# Tuning a minibinder against a dehydrogenase

The target was a dehydrogenase.

Target sequence: MRKVLLLIGFNLLFLNVNAQTDDKSSDWHQIEKTLNLYIDGVGTSDSVKVSKSFHDSWQLKYLEDDQQLNIIKKAKYMKRFNTAPHAKSSNWSGRIVFIDVTNTAAVAKVEISTSKLLFTDYFNLMKTKDGWFLVDKISTRTPHKTVEVPATKSK

Starting binder: DKKTGGFSLLLPAPSFGPDEQYNALVDIVEVAKRNPKNPEAIKAIAKAYPKVDIGEIEKLVKNFKEILSPKAYKRIMKVIKLVKKVKK

In silico complex, binder last:
């Protein structure tokens, strides 16, 4: 009788501890996991990882050089994956710059660097019943300081 | 030297292929923006990327056709065709 009451009390305490780990810190780590699916998927051409990070409503928005806004939905974006997954290039890196979460909404900034370009990505995320997903991205590119352009062979 | 005018050309998100293939695509797009028929630029791309399969780049660009303006698509495909010719 007393040993059974102690086991019930211990289980209730354990449940309370688990509930306390389900705070903003837990959401932040879940968002980090979603962003890392995207980053690792892009870096390795792994369409399964990238698709898992996306909500079905996901859109990429970006500006052309003439400032015209273009919108690409998930299905068309996923057509970019036409090779088997491969190892990251040694000159490829991605990092999460920041995450800001409030309730079921979040924003994140990611930087992806290649040998020629730095991509700056801003994501919006939402928490659905199935977890945290990327719901859109806006993106811009910055050439690295010393980009060689073969089209201008001088010297 | 900065390009001018209303040429609309942007590939969304980083390339997911090998690094040299991605770099060749970036250079092809830059030539297409400036002058898709520039013979020195075409030769320079062919020389800089001797092991890159330009046919794989062509496949990627065709997958992007719906997200490129018709002008941008035409100019990029012109550069690809000329680079393929020089590499043969």
């Amino acid at each position: 009788m007393r040993k059974v009451l102690l086991l019930i009390g211990f289980n209730l305490l354990f449940l309370n501890v688990n509930a306390q780990t389900d705070d903003k810190s837990s959401d932040w780590h879940q968002i980090e996991k979603t962003l890392n699916l995207y980053i690792d998927g892009v870096g390795t051409s792994d369409s399964v990882k990238v698709s898992k990070s996306f909500h079905d409503s996901w859109q990429l928005k970006y500006l052309e050089d003439d400032q015209q806004l273009n919108i690409i939905k998930k299905a068309k974006y996923m057509k970019r994956f036409n090779t088997a997954p491969h190892a990251k290039s040694s000159n490829w890196s991605g990092r999460i710059v920041f995450i800001d979460v409030t309730n079921t909404a979040a924003v994140a900034k990611v930087e992806i660097s290649t040998s020629k370009l730095l991509f700056t990505d801003y994501f919006n995320l939402m928490k659905t019943k199935d977890g945290w997903f990327l719901v859109d991205k806006i993106s811009t590119r910055t050439p690295h300081k010393t980009v060689e352009v073969p089209a201008t062979k001088s010297k | 030297d900065k390009k001018t005018g209303g040429f609309s050309l942007l590939l969304p998100a980083p390339s997911f292929g090998p690094d040299e293939q991605y770099n060749a695509l970036v250079d092809i797009v830059e030539v297409a923006k400036r002058n898709p028929k520039n013979p020195e630029a075409i030769k320079a791309i062919a020389k800089a990327y001797p092991k890159v399969d330009i046919g794989e780049i062509e496949k990627l660009v065709k997958n992007f056709k719906e997200i490129l303006s018709p002008k941008a698509y035409k100019r990029i495909m012109k550069v690809i065709k000329l680079v393929k010719k020089v590499k043969k």

All structures here were generated by a model, and every effect on binding was predicted from them rather than measured.

## 1. Pro12

With aspartate in place of the binder's Pro12, predicted affinity rose above that of the starting design. Proline had rested against the target's Leu60 and Tyr62. Aspartate kept this loop position's backbone hydrogen bond to target Arg80, while adding a salt bridge to Lys137 and a hydrogen bond to Tyr77. Binder Leu9 also gained contacts. Together, these gains apparently outweighed the nearby negative charge of target Asp121, and the variant became the baseline.

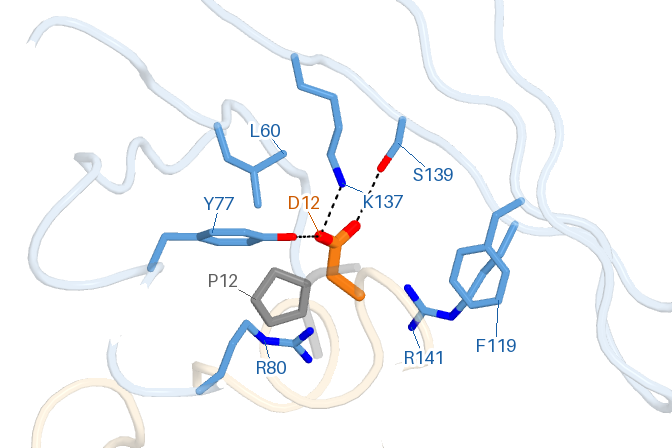
Aspartate (orange) in place of Pro12 (gray), with target residues including Tyr77, Arg80 and Lys137 in blue. Dashes in these pictures mark polar contacts in a single prediction; a bond that most other predictions lack is treated as absent in the text.

## 2. Ser8, Ser15 and Asn23

This trial put threonine in place of binder Ser8, alanine in place of Ser15 and leucine in place of Asn23. The predicted effect on binding was neutral, so the baseline stood. Threonine retained a hydroxyl and the hydrogen bond to target Glu64, while alanine traded contact with target Phe81 for a backbone bond to Ser45. Leucine still touched target Lys116 but lost the bond to Ser115.

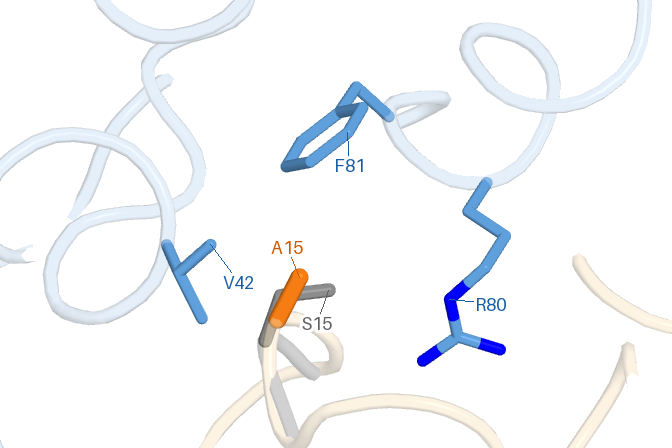
Alanine in place of Ser15, near target Val42, Arg80 and Phe81.

## 3. Asp19, Asn23 and Ile67

The binder with serine in place of Asp19, tryptophan in place of Asn23 and tyrosine in place of Ile67 was predicted to grip far less tightly, and was dropped. Asp19 and Asn23 had both hydrogen-bonded to target Ser115, and Ile67 had leaned on target Lys76. The variant could not be placed reliably on the target, leaving no new contacts to explain the loss.

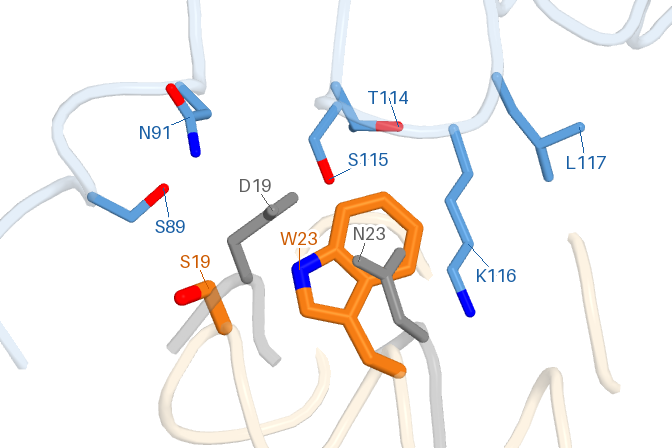
Tryptophan in place of Asn23 and serine in place of Asp19, with target Asn91, Ser115 and Lys116.

## 4. Leu10

After tyrosine went in place of binder Leu10, predicted affinity was lower, so leucine stayed. Its backbone had hydrogen-bonded to target Arg80, which tyrosine only grazed. Binder Leu9 also lost its packing against target Ile72 and Tyr77, suggesting that the larger ring unsettled this stretch of the chain.

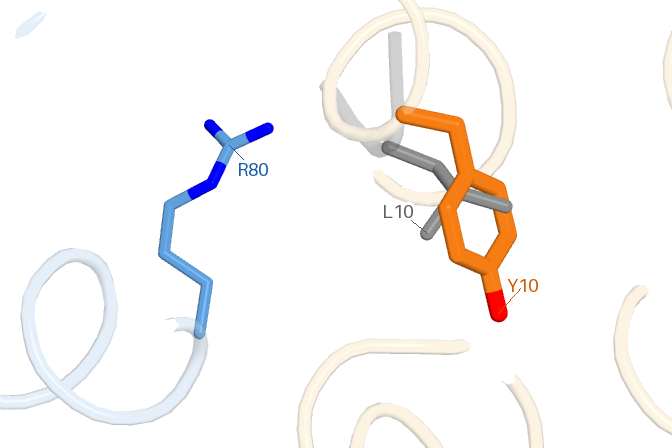
Tyrosine in place of Leu10, beside target Arg80.

## 5. Pro14, Ser15 and Phe64

With leucine in place of binder Pro14, glutamate in place of Ser15 and tyrosine in place of Phe64, predicted affinity sank far below the baseline. Proline had nestled against target Ile112, Thr114 and Phe119, with a backbone bond to Trp92. Leucine found no lasting contact, and glutamate took over most of those partners, suggesting that the loop had slipped and brought a charge onto a largely hydrophobic patch. Tyrosine lay against target Arg80 as phenylalanine had. None of the mutations was kept.

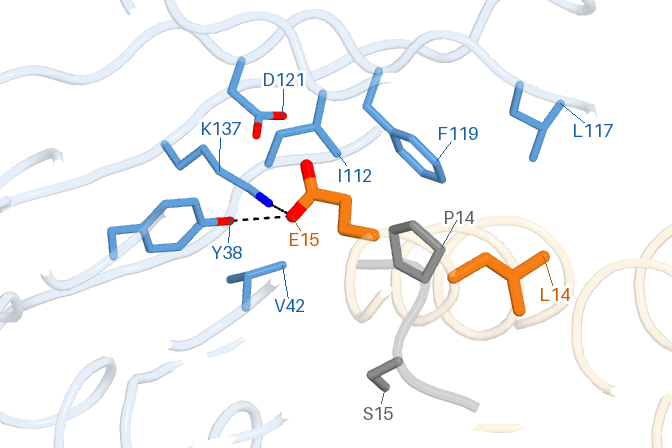
Glutamate in place of Ser15 and leucine in place of Pro14, near target Tyr38, Ile112 and Phe119, with the old binder overlaid on the new pose.

## 6. Lys3

Methionine in place of binder Lys3 was computed to be neutral for binding and was not adopted. Lysine had hydrogen-bonded to target Gln68, whereas methionine had no consistent partner. That bond, so close to the end of the chain, probably contributed little.

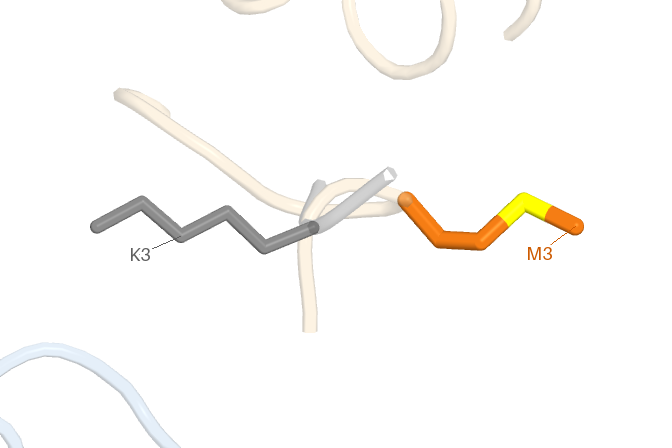
Methionine in place of Lys3, with the old binder overlaid on the new pose and no target residue close enough to draw.

## 7. Pro18, Asn23 and Tyr49

The binder with aspartate in place of Pro18, aspartate in place of Asn23 and phenylalanine in place of Tyr49 was predicted to grip more tightly, and became the baseline.

Little changed at the mutated sites. Position 18 still brushed target Ser89, position 23 still met target Ser115 and Lys116, and position 49 lost a faint contact with that lysine. Binder Asp19, however, gained hydrogen bonds to target Ser89 and the backbone of Asn91, while a few other bonds disappeared. A better-seated Asp19 or extra negative charge near the lysine may have helped, but no mutation was tested alone.

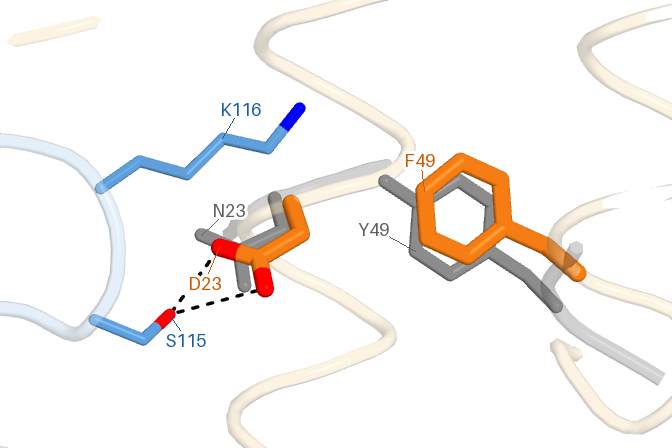
Aspartate in place of Asn23 and phenylalanine in place of Tyr49, with target Ser115 and Lys116.

## 8. Leu82

After lysine went in place of binder Leu82, predicted affinity was about the same, and the baseline was retained. Neither side chain held a contact with the target, which probably explains why the added charge mattered so little.

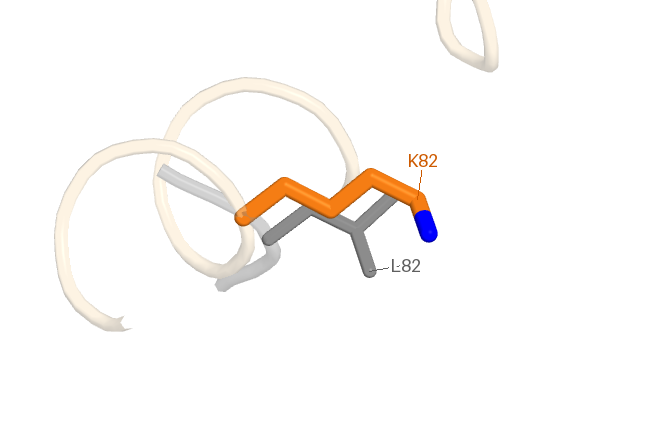
Lysine in place of Leu82, with no target residue near enough to show.

## 9. Glu66

With threonine in place of binder Glu66, predicted affinity stayed level with the baseline, which remained unchanged. Glutamate had formed a salt bridge with target Lys79, and the shorter, uncharged threonine scarcely reached it. Surface salt bridges often add little because water competes for both charges, and this may have been such a case.

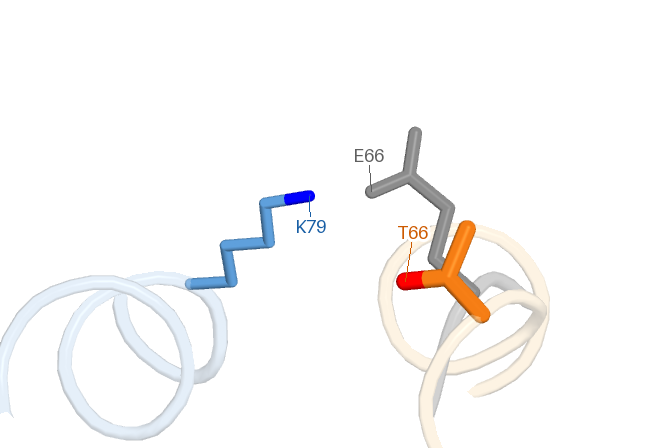
Threonine in place of Glu66, beside target Lys79.

## 10. Ala13, Asp27 and Phe64

This trial put serine in place of binder Ala13, valine in place of Asp27 and tyrosine in place of Phe64. The predicted effect on binding was unfavorable, and the set was discarded. Serine, like alanine, only skimmed target Arg80, while tyrosine added a hydrogen bond to it. Valine gave up the salt bridge to target Lys116. The binder also shifted, and its Asp12 switched from target Lys137 to Arg141. That rearrangement may have mattered more than the Lys116 bridge, which had also vanished in the neutral trial 2.

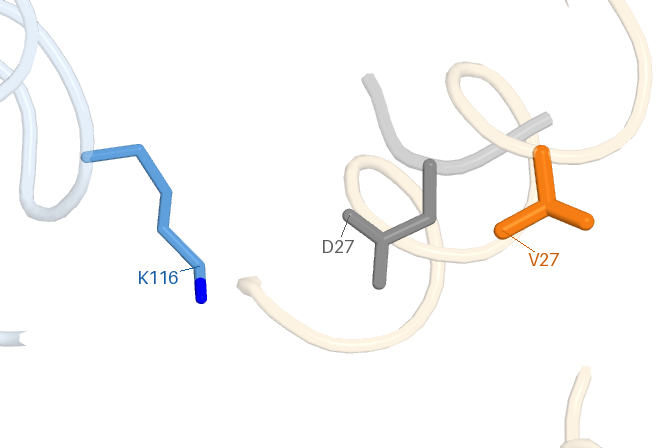
Valine in place of Asp27, beside target Lys116.

## 11. Gln21, Pro39 and Leu60

The binder with glutamate in place of Gln21, lysine in place of Pro39 and tyrosine in place of Leu60 was predicted to grip far more tightly, and all three were carried forward into the baseline.

Their own contacts did not explain the gain. Positions 21 and 39 had no stable target partner before or after, and position 60 remained at the fringe of target Arg80 and Asn82. Elsewhere, new backbone hydrogen bonds joined binder Gly6 to target Tyr62, and binder Phe7 and Ser8 to target Glu64. The benefit may have come indirectly, through closer pairing with this target strand.

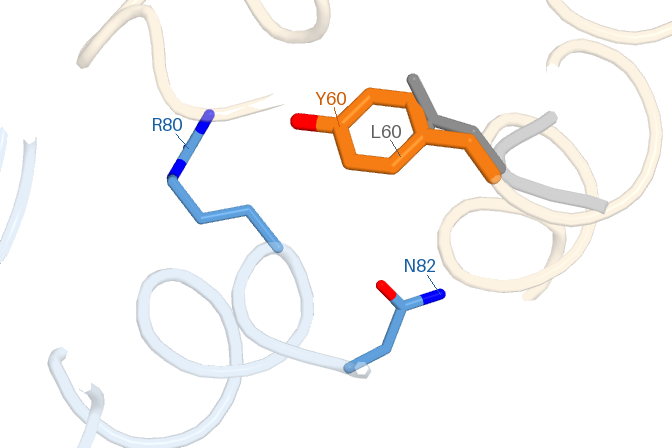
Tyrosine in place of Leu60, near target Arg80 and Asn82.

## 12. Gly17, Asp19 and Phe64

After glutamine went in place of binder Gly17, serine in place of Asp19 and tryptophan in place of Phe64, predicted affinity was far lower, so the baseline stood. Asp19 had formed a hydrogen-bond network with target Ser89, Ser90 and Asn91, and the shorter serine kept none of it. Glutamine bonded to target Thr114 and tryptophan maintained the packing against Arg80, but the binder moved and lost backbone bonds to the target strand. Removing Asp19 was a plausible cause, here and in trial 3, though other mutations accompanied it both times.

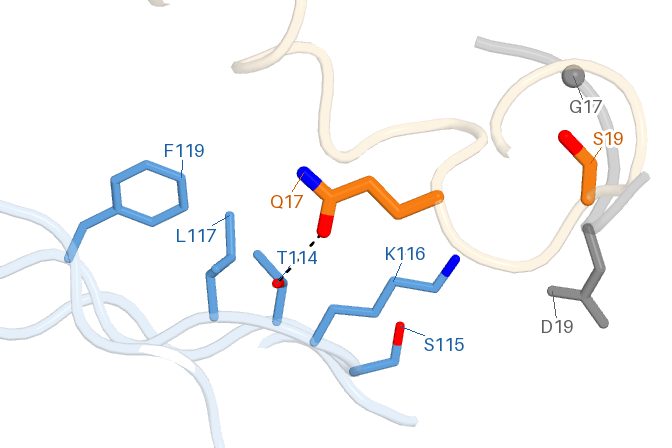
Serine in place of Asp19 and glutamine in place of Gly17, near target Thr114, Ser115 and Lys116, with the old binder overlaid on the new pose.

## 13. Gly6, Asp23 and Ala41

With aspartate in place of binder Gly6, valine in place of Asp23 and leucine in place of Ala41, predicted affinity fell far below the baseline, and the variant was set aside. Glycine's backbone had bonded to target Tyr62 and Glu64. Aspartate hardly met either, the pose changed, and binder Phe7 and Ser8 lost their bonds to that glutamate. The pairing may have needed glycine's flexibility, or the two acids may have repelled each other. Valine kept contact with target Lys116 and leucine just reached target Ala151, but neither can be ruled out as a cause.

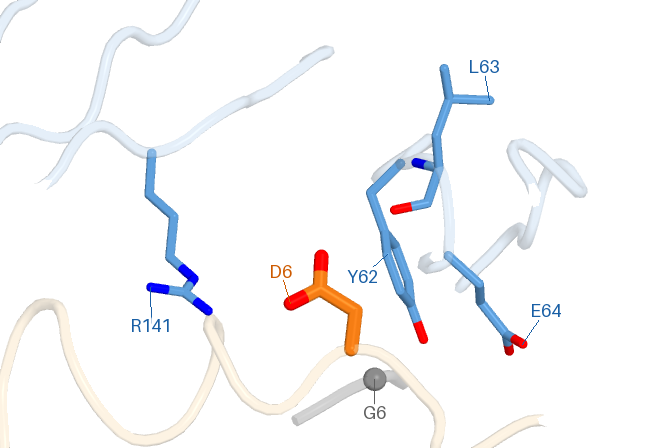
Aspartate in place of Gly6, near target Tyr62, Glu64 and Arg141, with the old binder overlaid on the new pose.

## 14. Ala13

Lysine in place of binder Ala13 was computed to be strongly unfavorable for binding, so alanine stayed. Both residues touched target Val42, but lysine brought a positive charge close to target Arg80. Its neighbors suffered too: binder Asp12 lost its bond to target Ser139, and binder Pro14 let go of target Trp92 and Ile112. Repulsion, bulk or both probably disturbed the loop.

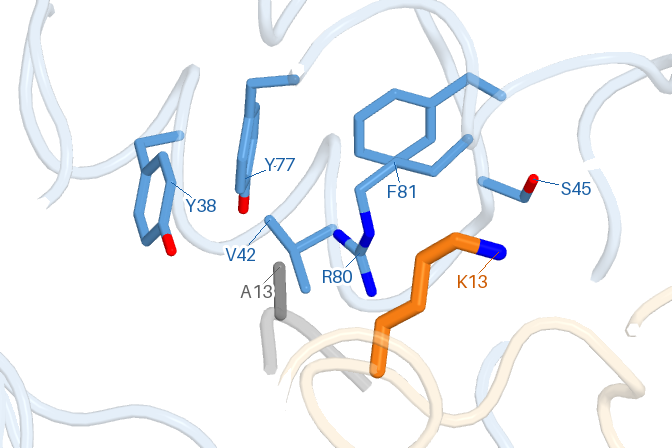
Lysine in place of Ala13, among target residues including Val42, Tyr77 and Arg80.

## 15. Asp18

The binder with glutamate in place of Asp18 was predicted to grip about as tightly, and the baseline was kept. Both acids made only glancing contact with target Ser89, so a longer side chain with the same charge presumably had little to offer.

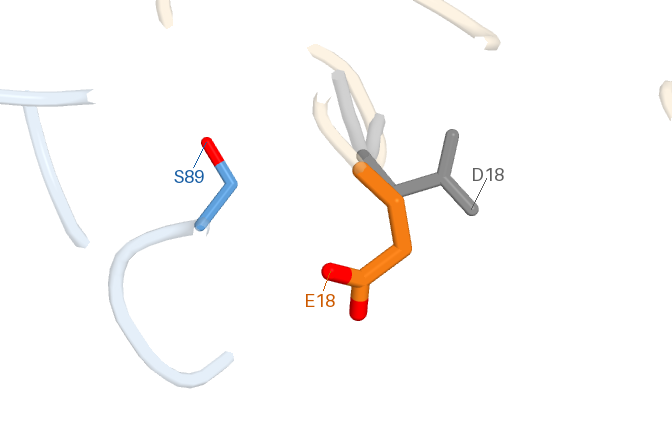
Glutamate in place of Asp18, beside target Ser89.

## 16. Leu9, Pro14 and Phe49

After valine went in place of binder Leu9, aspartate in place of Pro14 and tyrosine in place of Phe49, predicted affinity was far lower, and none was retained. Valine still lay against target Tyr62 and Ile72 but lost the backbone bond to Arg80, while tyrosine merely brushed target Lys116. Aspartate surrendered proline's packing and its bond to target Trp92. A charged group seems poorly suited to that patch, although, as in trial 5, the loss of proline was not isolated.

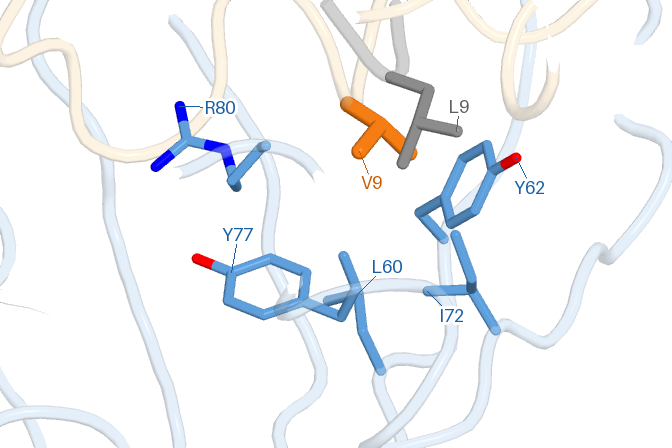
Valine in place of Leu9, with target residues including Tyr62, Ile72 and Tyr77.

## What the predictions favor

The best design came from trial 11 and was predicted to bind far better than the start. It carried Asp12 from trial 1, Asp18, Asp23 and Phe49 from trial 7, and the newly added Glu21, Lys39 and Tyr60.

Final binder: DKKTGGFSLLLDAPSFGDDEEYDALVDIVEVAKRNPKNKEAIKAIAKAFPKVDIGEIEKYVKNFKEILSPKAYKRIMKVIKLVKKVKK

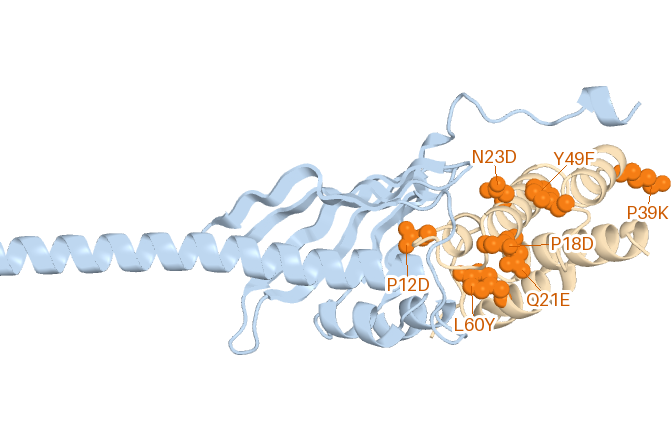
The final complex, with the target in pale blue, the binder in pale orange and side chains that differ from the start as orange spheres.

The clearest preferences lay in the binder's loop at positions 12 to 14. The predictions favored aspartate at 12 to meet target Lys137, Tyr77 and Ser139, and small, uncharged alanine at 13 against target Val42. Combined mutations also pointed to keeping proline at 14 for the target's hydrophobic patch, aspartate at 19 for its Ser89–Asn91 loop, and glycine at 6 for its Tyr62–Glu64 strand. Support came from binder Ser8's hydroxyl at target Glu64, hydrophobic Leu9 on target Tyr62 and Ile72, and aromatic Phe64 on target Arg80.

Binder positions 3, 18, 66 and 82 tolerated the single mutations tried. The modelled results argued against placing a long, positive side chain beside target Arg80, putting a bulky tyrosine at binder position 10, or disrupting the backbone pairing along the target strand.